Mutating a minibinder against a Zunongwangia lipocalin-like protein

The surface in question is a stretch of β-strands and neighbouring loops on a lipocalin-like domain-containing protein from Zunongwangia. The binder that covers it is a helical minibinder of 65 residues. All structures and binding outcomes here are computed, not measured in a lab.

Target: MKKLFLMPMLLVCFLVSSCGSDDDNDPKVSNNLSGTWEVSDVYYEGDANIGEMNYQFIGQSVSFDDYIFVFNNDGTFTSSGAYTAELTMIMNGQEYTIEEAVPYSSVSGNYSIVEDILYFETASEEQEVEIIELSSNRMILNVSGSAALTGGLEGIANVDVMEITLQKQ

Starting binder: SYEEQLAKFLSKMSMPQLPAIKLVLAHLLRIADENPDEYDPEDVELVRRIYEAFRREIRERLRRQ

Co-folded model of the target and the binder:
């Protein structure tokens, strides 16, 4: 489903529906998402290929500074906070490990769900993430890199897996 | 230019991805600084340019909120 980009047209229609999100008689719309969610795990892995520098990397959160997502019933969301990750880099069979804080960020916008895809829309960007698990108190999102370009203009980093685990407060 | 194209590419990345990859790039630069004879200076400079582009994009997103 990652290659289905019919969403720009649907998103426009969906935004109108989001503004009119007063359908009180729709009790089965994805109510599990609504609420405040605390990030409890961030895991990522991938590779970086820049010139002749080739690395594999694994990132694992080790602590959090109030990393929170709030999803509102009106289709708006906020996200804020920071975390510290242990980053392991593997090059030529050798491991290099460091802990470093991921900077505080604050984001807001609109969200929507179609099947197992969570769509985010902010003032500048639209993004989609896969919902791996969503229950009343736990959510796992897959936020992996989308397009890899080859040749001279790209080759930055390919994030093969990035999973964010959230616990409902 | 390369910088313009890189900035355009970075504007499409998600907010969770940007800081994670910036950390990778920072770590690469540290490894290169600690082992100056083991890496091609042109490759290290390319990493540095990409790292600075990530920093700029994160800063801009935080400014825009």
């Amino acid at each position: 489903m990652k290659k289905l980009f019919l969403m720009p047209m649907l998103l426009v229609c969906f935004l109108v529906s989001s503004c009119g999100s007063d359908d009180d008689n729709d009790p089965k719309v994805s109510n599990n998402l609504s609420g405040t969610w605390e990030v409890s795990d961030v895991y990522y892995e991938g590779d970086a290929n820049i010139g002749e520098m080739n690395y594999q990397f694994i990132g694992q959160s080790v602590s959090f500074d109030d990393y929170i997502f709030v999803f509102n019933n009106d289709g708006t969301f906020t996200s804020s906070g920071a975390y510290t990750a242990e980053l392991t880099m593997i090059m030529n069979g050798q491991e290099y490990t460091i802990e470093e804080a991921v900077p505080y960020s604050s984001v807001s916008g609109n969200y929507s769900i179609v099947e197992d895809i969570l769509y985010f829309e902010t003032a500048s960007e639209e993004q989609e993430v896969e919902i791996i698990e969503l229950s009343s108190n736990r959510m796992i999102l897959n936020v992996s890199g989308s397009a890899a370009l080859t040749g001279g203009l790209e080759g930055i980093a390919n994030v093969d897996v990035m999973e964010i685990t959230l616990q409902k407060q | 230019s390369y910088e313009e194209q890189l900035a355009k590419f970075l504007s499409k990345m998600s907010m969770p991805q940007l800081p994670a990859i910036k950390l990778v790039l920072a770590h690469l630069l540290r490894i290169a600084d600690e082992n100056p004879d083991e890496y091609d200076p042109e490759d290290v400079e390319l990493v540095r340019r990409i790292y600075e582009a990530f920093r700029r994009e994160i800063r801009e997103r935080l400014r825009r909120q």

Each mutant is made from, and compared with, the best design so far, called the incumbent. Mutated positions always belong to the binder.

Mutant 1. Q17M and I21Y both lie in helix 2, and the old residues have no assignable contacts because the starting binder cannot be placed reliably. Should we expect the pair to improve binding? Result: Yes, a large improvement is expected, and this becomes the incumbent. M17 rests against target V143, S144, V159 and M162. Y21 lies along target L153, A157, N158 and V159, hydrogen bonding to the V159 backbone. Covering this largely nonpolar patch probably anchors the helix, though neither mutation can be credited alone.

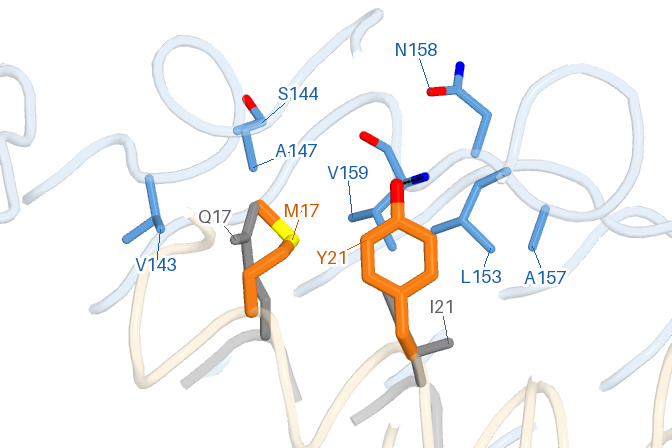
Q17M and I21Y near target V143, S144, L153 and V159, with old side chains gray, new ones orange and target residues blue. Here and below, any dashes link polar atoms that lie close in one sampled model; the text counts only contacts that most of the models share.

Mutant 2. I31V shortens a helix 2 residue that touches target Y55, M89 and Y96. What is the expected outcome relative to the incumbent? Result: Binding is likely impaired. Valine keeps both tyrosines but no longer reaches M89, suggesting that isoleucine's extra carbon helps fill this hydrophobic site.

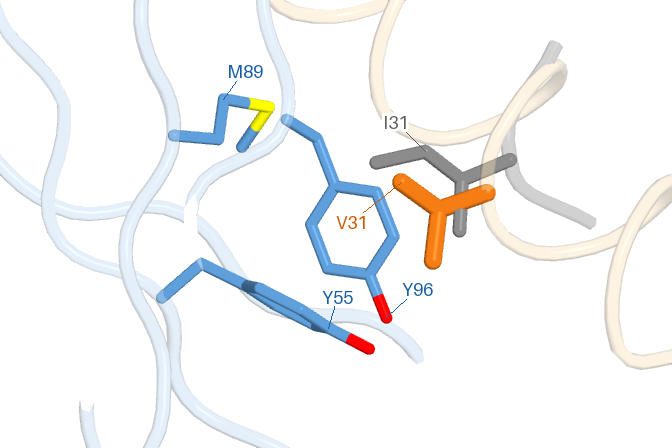
I31V beside target Y55, M89 and Y96.

Mutant 3. M17H and Y21F alter the helix 2 residues covering the patch around target V159, including the tyrosine bonded to its backbone. Are they deleterious? Result: Yes, severely so in the prediction, which no longer settles on a pose. Histidine is more polar than methionine and phenylalanine lacks the hydroxyl, so either could undo the anchor.

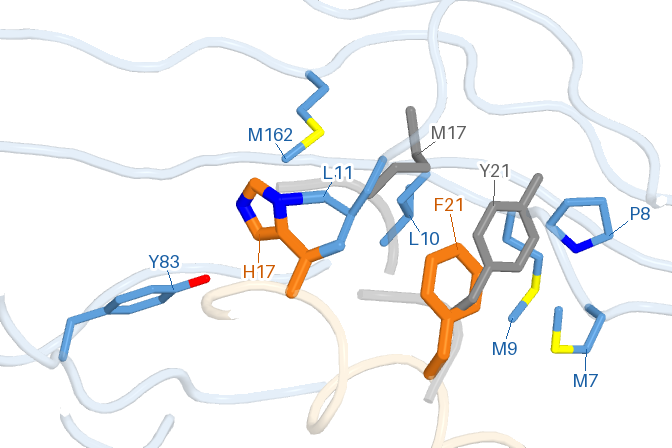
M17H and Y21F, drawn with target M7, P8, M9, L10, L11, Y83 and M162.

Mutant 4. L23M replaces a helix 2 leucine that sits against target L87 and E100. What does it do to binding? Result: It enhances predicted binding and joins the incumbent. Methionine keeps both partners and adds target A85, probably because its longer, flexible chain reaches further across the sheet. Binder K22 also gains a salt bridge to target E100.

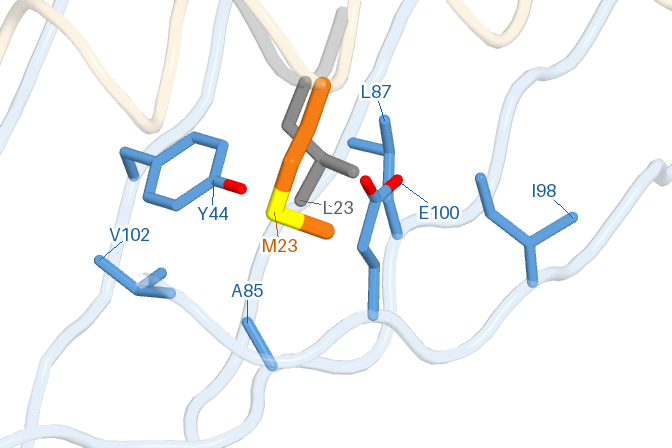
L23M among target A85, L87, I98 and E100.

Mutant 5. H27W changes a helix 2 residue touching target L87, M89, Y96, T97 and I98, while Q65A changes the last residue, which meets target S106 and V107. Do they damage the interface? Result: Yes, predicted binding suffers. W27 loses T97, and A65 loses V107 and a hydrogen bond to the S106 backbone. Binder I31 also parts from target M89, so crowding by tryptophan is plausible, but the alanine may share the blame.

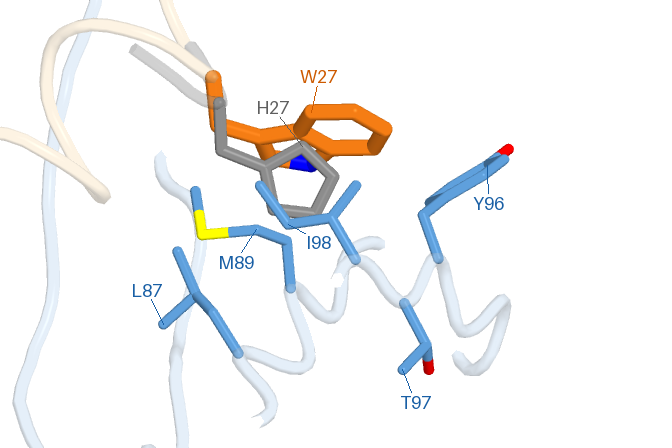
H27W beside target L87, M89, Y96, T97 and I98.

Mutant 6. F54L removes a helix 3 ring that leans on target L153. Would the binder hold on more firmly? Result: No, it is predicted to hold about as firmly as before, so the incumbent stays. Leucine makes no lasting contact with the target, which suggests that the ring's contribution is dispensable.

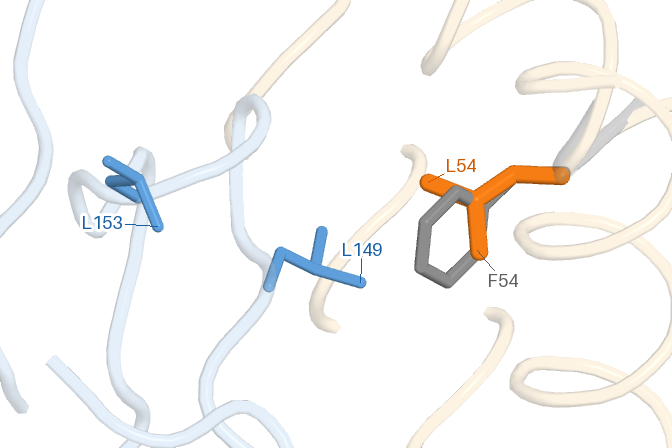
F54L near target L149 and L153.

Mutant 7. L6S alters a helix 1 contact with target L153, and M17I alters the helix 2 contact with target V143, S144, V159 and M162. Should we expect an improvement? Result: No, expect a steep decline. S6 lets go of the target, while I17 retains only V159 and M162. Both a small polar serine and a shorter, branched isoleucine plausibly leave nonpolar surface uncovered.

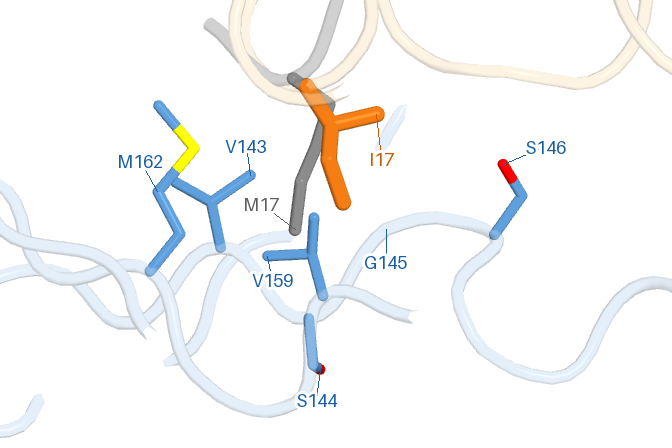
M17I near target V143, S144, V159 and M162.

Mutant 8. K22Q, in helix 2, replaces the salt-bridge partner of target E100, and L62V, in helix 3, shortens a residue touching target S105. How should this compare with the incumbent? Result: Binding is likely comparable, and neither mutation is kept. Both new residues lose steady contact with the target, so the original interactions appear to add little.

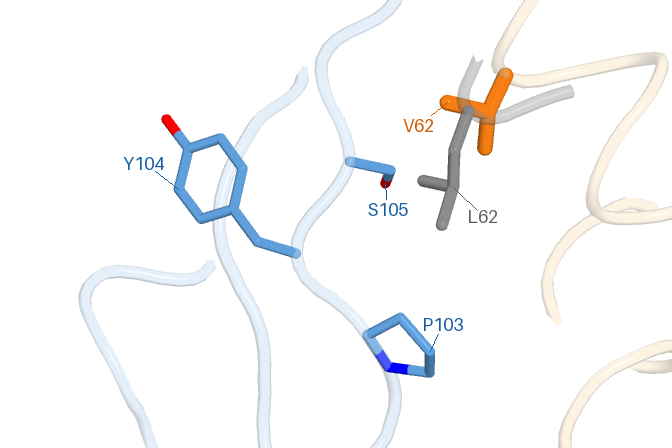
L62V near target P103, Y104 and S105.

Mutant 9. V24K changes a helix 2 residue nestled against target F57, L87 and M89, and Q65P changes the terminal contact with target S106 and V107. Is the pair deleterious? Result: Yes, the predicted loss is large, and no reliable pose remains. Burying a charge among hydrophobic side chains is the likelier cause, although the proline's effect is not separated.

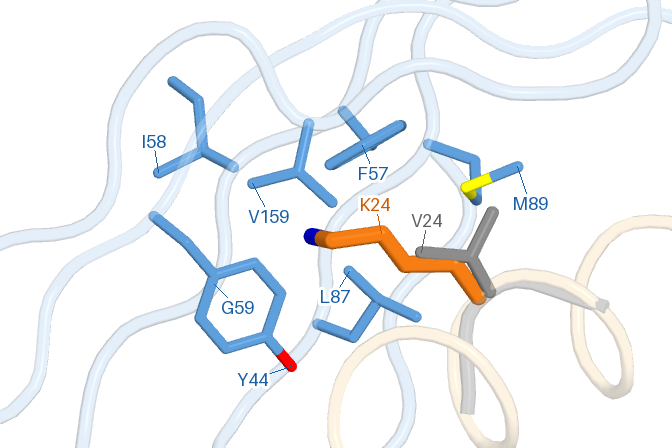
V24K overlaid on the incumbent's pose, with target Y44, F57, L87 and M89.

Mutant 10. R61K swaps the helix 3 arginine that forms a salt bridge with target E125. What does this do to binding? Result: It impairs predicted binding. Lysine keeps the charge but only grazes E125, so arginine's longer reach and broad guanidinium group probably matter.

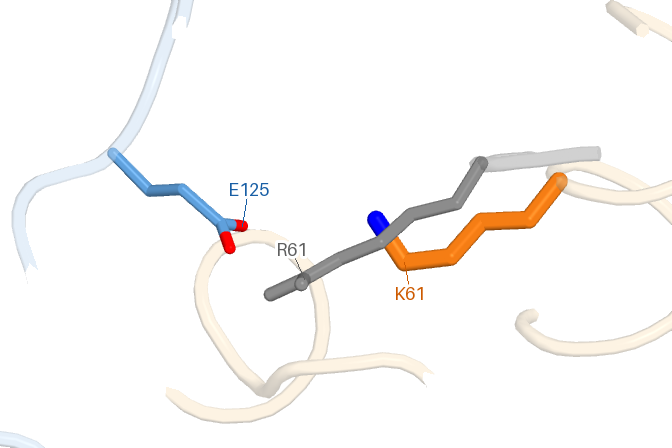
R61K beside target E125.

Mutant 11. L6V shortens the helix 1 leucine on target L153, and S14V replaces a loop serine that touches target Q127 and shares a backbone hydrogen bond with it. Is the interface damaged? Result: Yes, predicted binding suffers badly, and the binder's placement becomes uncertain. Valine may be too short at position 6, or poorly suited to the turn between helices at position 14.

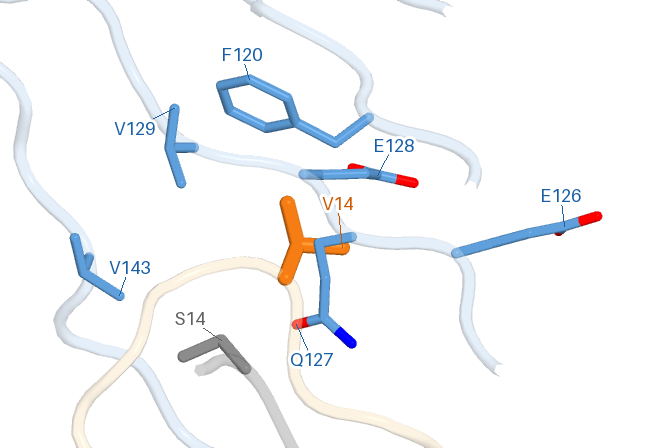
S14V overlaid on the incumbent's pose, with target E126, Q127 and E128.

Mutant 12. F9A strips a helix 1 ring from target T150, G151 and L153. Would the binder grip more firmly? Result: No, the predicted grip is about the same, and F9 stays. Alanine merely brushes target A148 and T150, so the ring's packing against this loop seems inessential.

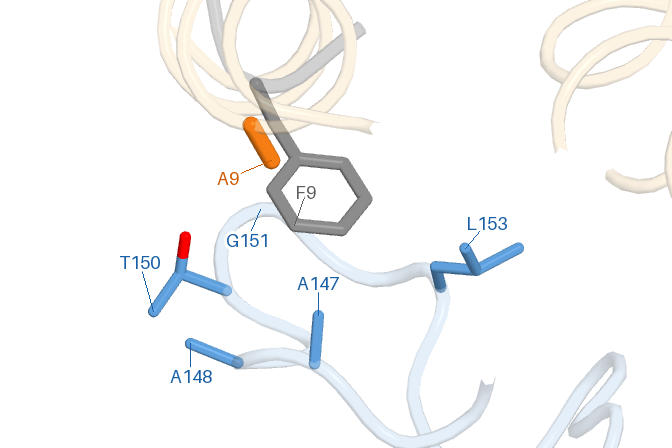
F9A near target A148, T150, G151 and L153.

Mutant 13. L6R alters the helix 1 contact with target L153, and L28F alters a helix 2 residue set among target A48, I50, Y55 and M89. Should we expect better binding? Result: No, expect a sharp decline, with no dependable pose. Arginine brings charge to a nonpolar contact, and phenylalanine may overfill the leucine's site; either could be responsible.

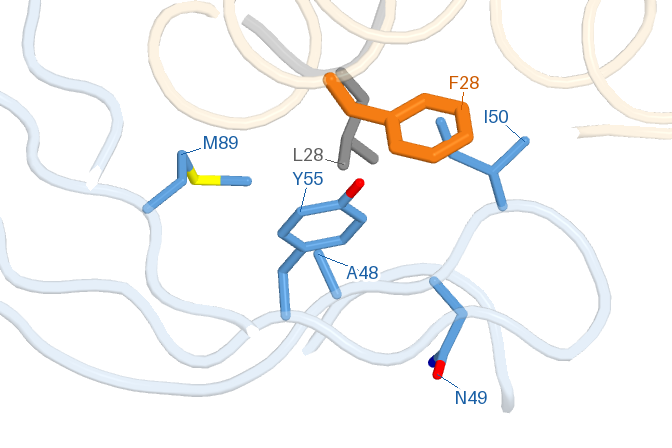
L28F overlaid on the incumbent's pose, with target A48, I50, Y55 and M89.

Mutant 14. In helix 2, P19H replaces a proline on target V102, and H27S replaces the histidine spanning target L87, M89 and Y96 to I98. What outcome is expected against the incumbent? Result: Binding is likely improved, and both mutations are carried forward. H19 touches target V102 and P103, while S27 touches only M89. Binder M23 now reaches target I98, and binder L28 reaches target N49. The helix may seat better without the proline or without the ring at 27, but the two effects are not separated.

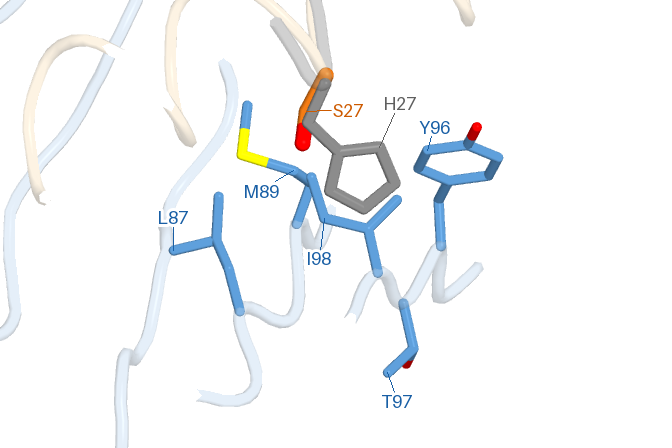
H27S beside target L87, M89, Y96, T97 and I98.

Mutant 15. S14R replaces the loop serine hydrogen bonded to target Q127, and L28N replaces the helix 2 leucine among target A48, N49, I50, Y55 and M89. Are they deleterious? Result: Yes, strongly so by prediction, leaving no trustworthy pose. A polar amide probably suits the greasy site at 28 poorly, and arginine may also disturb the loop.

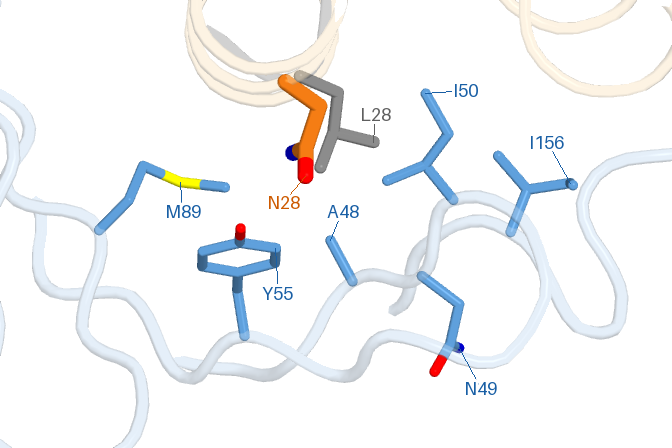
L28N overlaid on the incumbent's pose, with target A48, N49, I50, Y55 and M89.

Mutant 16. K22N removes the helix 2 charge paired with target E100. What happens to binding? Result: Predicted binding is essentially unchanged, and K22 stays. Asparagine scarcely reaches E100, which agrees with mutant 8 in suggesting that this salt bridge is optional.

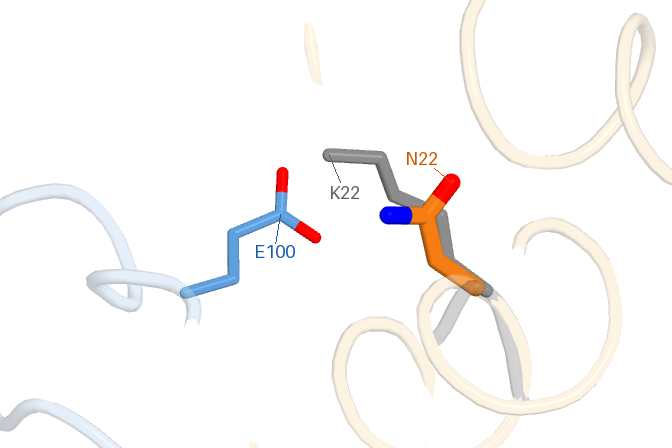
K22N beside target E100.

Mutant 17. S27Q lengthens the helix 2 serine that touches target M89. Does it damage the interface? Result: No, binding likely holds, though the incumbent is not displaced. Glutamine adds target I98 just as binder M23 loses it, so the changes may cancel. Position 27 evidently need not be tiny.

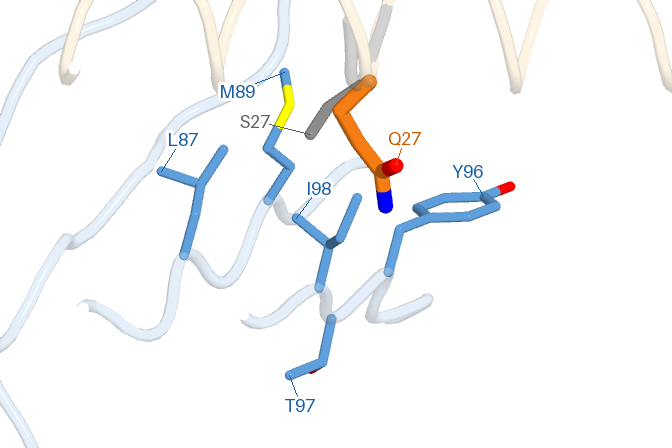
S27Q near target L87, M89, Y96 and I98.

Mutant 18. S11E changes a helix 1 residue skimming target S124 and E125, and L28I reshapes the helix 2 contact with target A48, N49, I50, Y55 and M89. Would the binder hold more firmly? Result: No, less firmly, according to the prediction. I28 keeps only A48 and I50, suggesting that leucine's shape matters as well as its hydrophobicity. E11 still hardly touches the target, but repulsion from E125 may contribute.

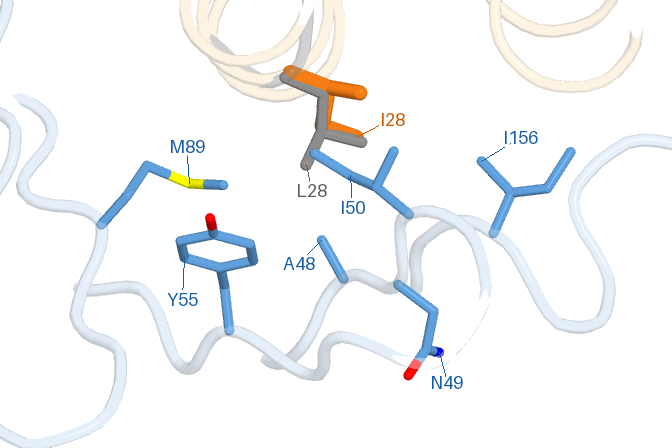
L28I among target A48, N49, I50, Y55 and M89.

The best design overall is mutant 14, which carries Q17M, P19H, I21Y, L23M and H27S. It has a confidently modelled interface and is predicted to bind far better than the start.

Final binder: SYEEQLAKFLSKMSMPMLHAYKMVLASLLRIADENPDEYDPEDVELVRRIYEAFRREIRERLRRQ

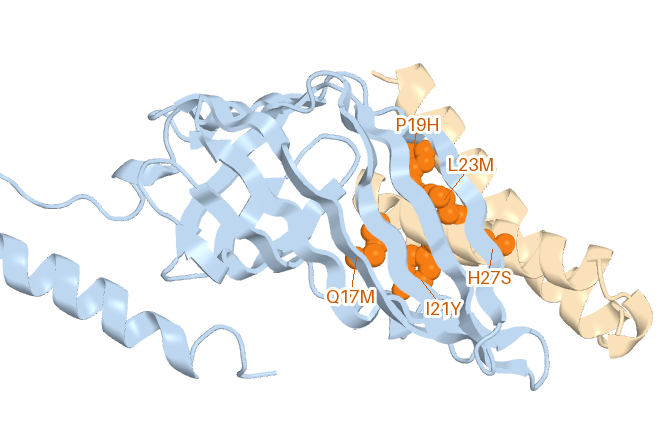
The final complex, with the target pale blue, the binder pale orange and side chains that differ from the start as orange spheres.

The predictions favor a binder whose helix 2 lays well-fitted hydrophobic side chains across the target's strands. Binder M17 and Y21 cover the patch around target V159, with the tyrosine also bonding to its backbone. Binder M23 spans target A85 and L87, while V24, L28 and I31 cover the region around target Y55, F57 and M89. Outside that helix, arginine is preferred to lysine at 61, opposite target E125. Binder H19 and S27 are favored as a pair, and glutamine also serves at 27. The K22 salt bridge and the rings of binder F9 and F54 appear optional.

The predictions argue against shortening I31 and, less certainly because these mutations come in pairs, against charge at 24, tryptophan at 27, or replacing L6, S14, M17, Y21 or L28. At the hydrophobic sites, they favor matching length and shape as well as nonpolar character.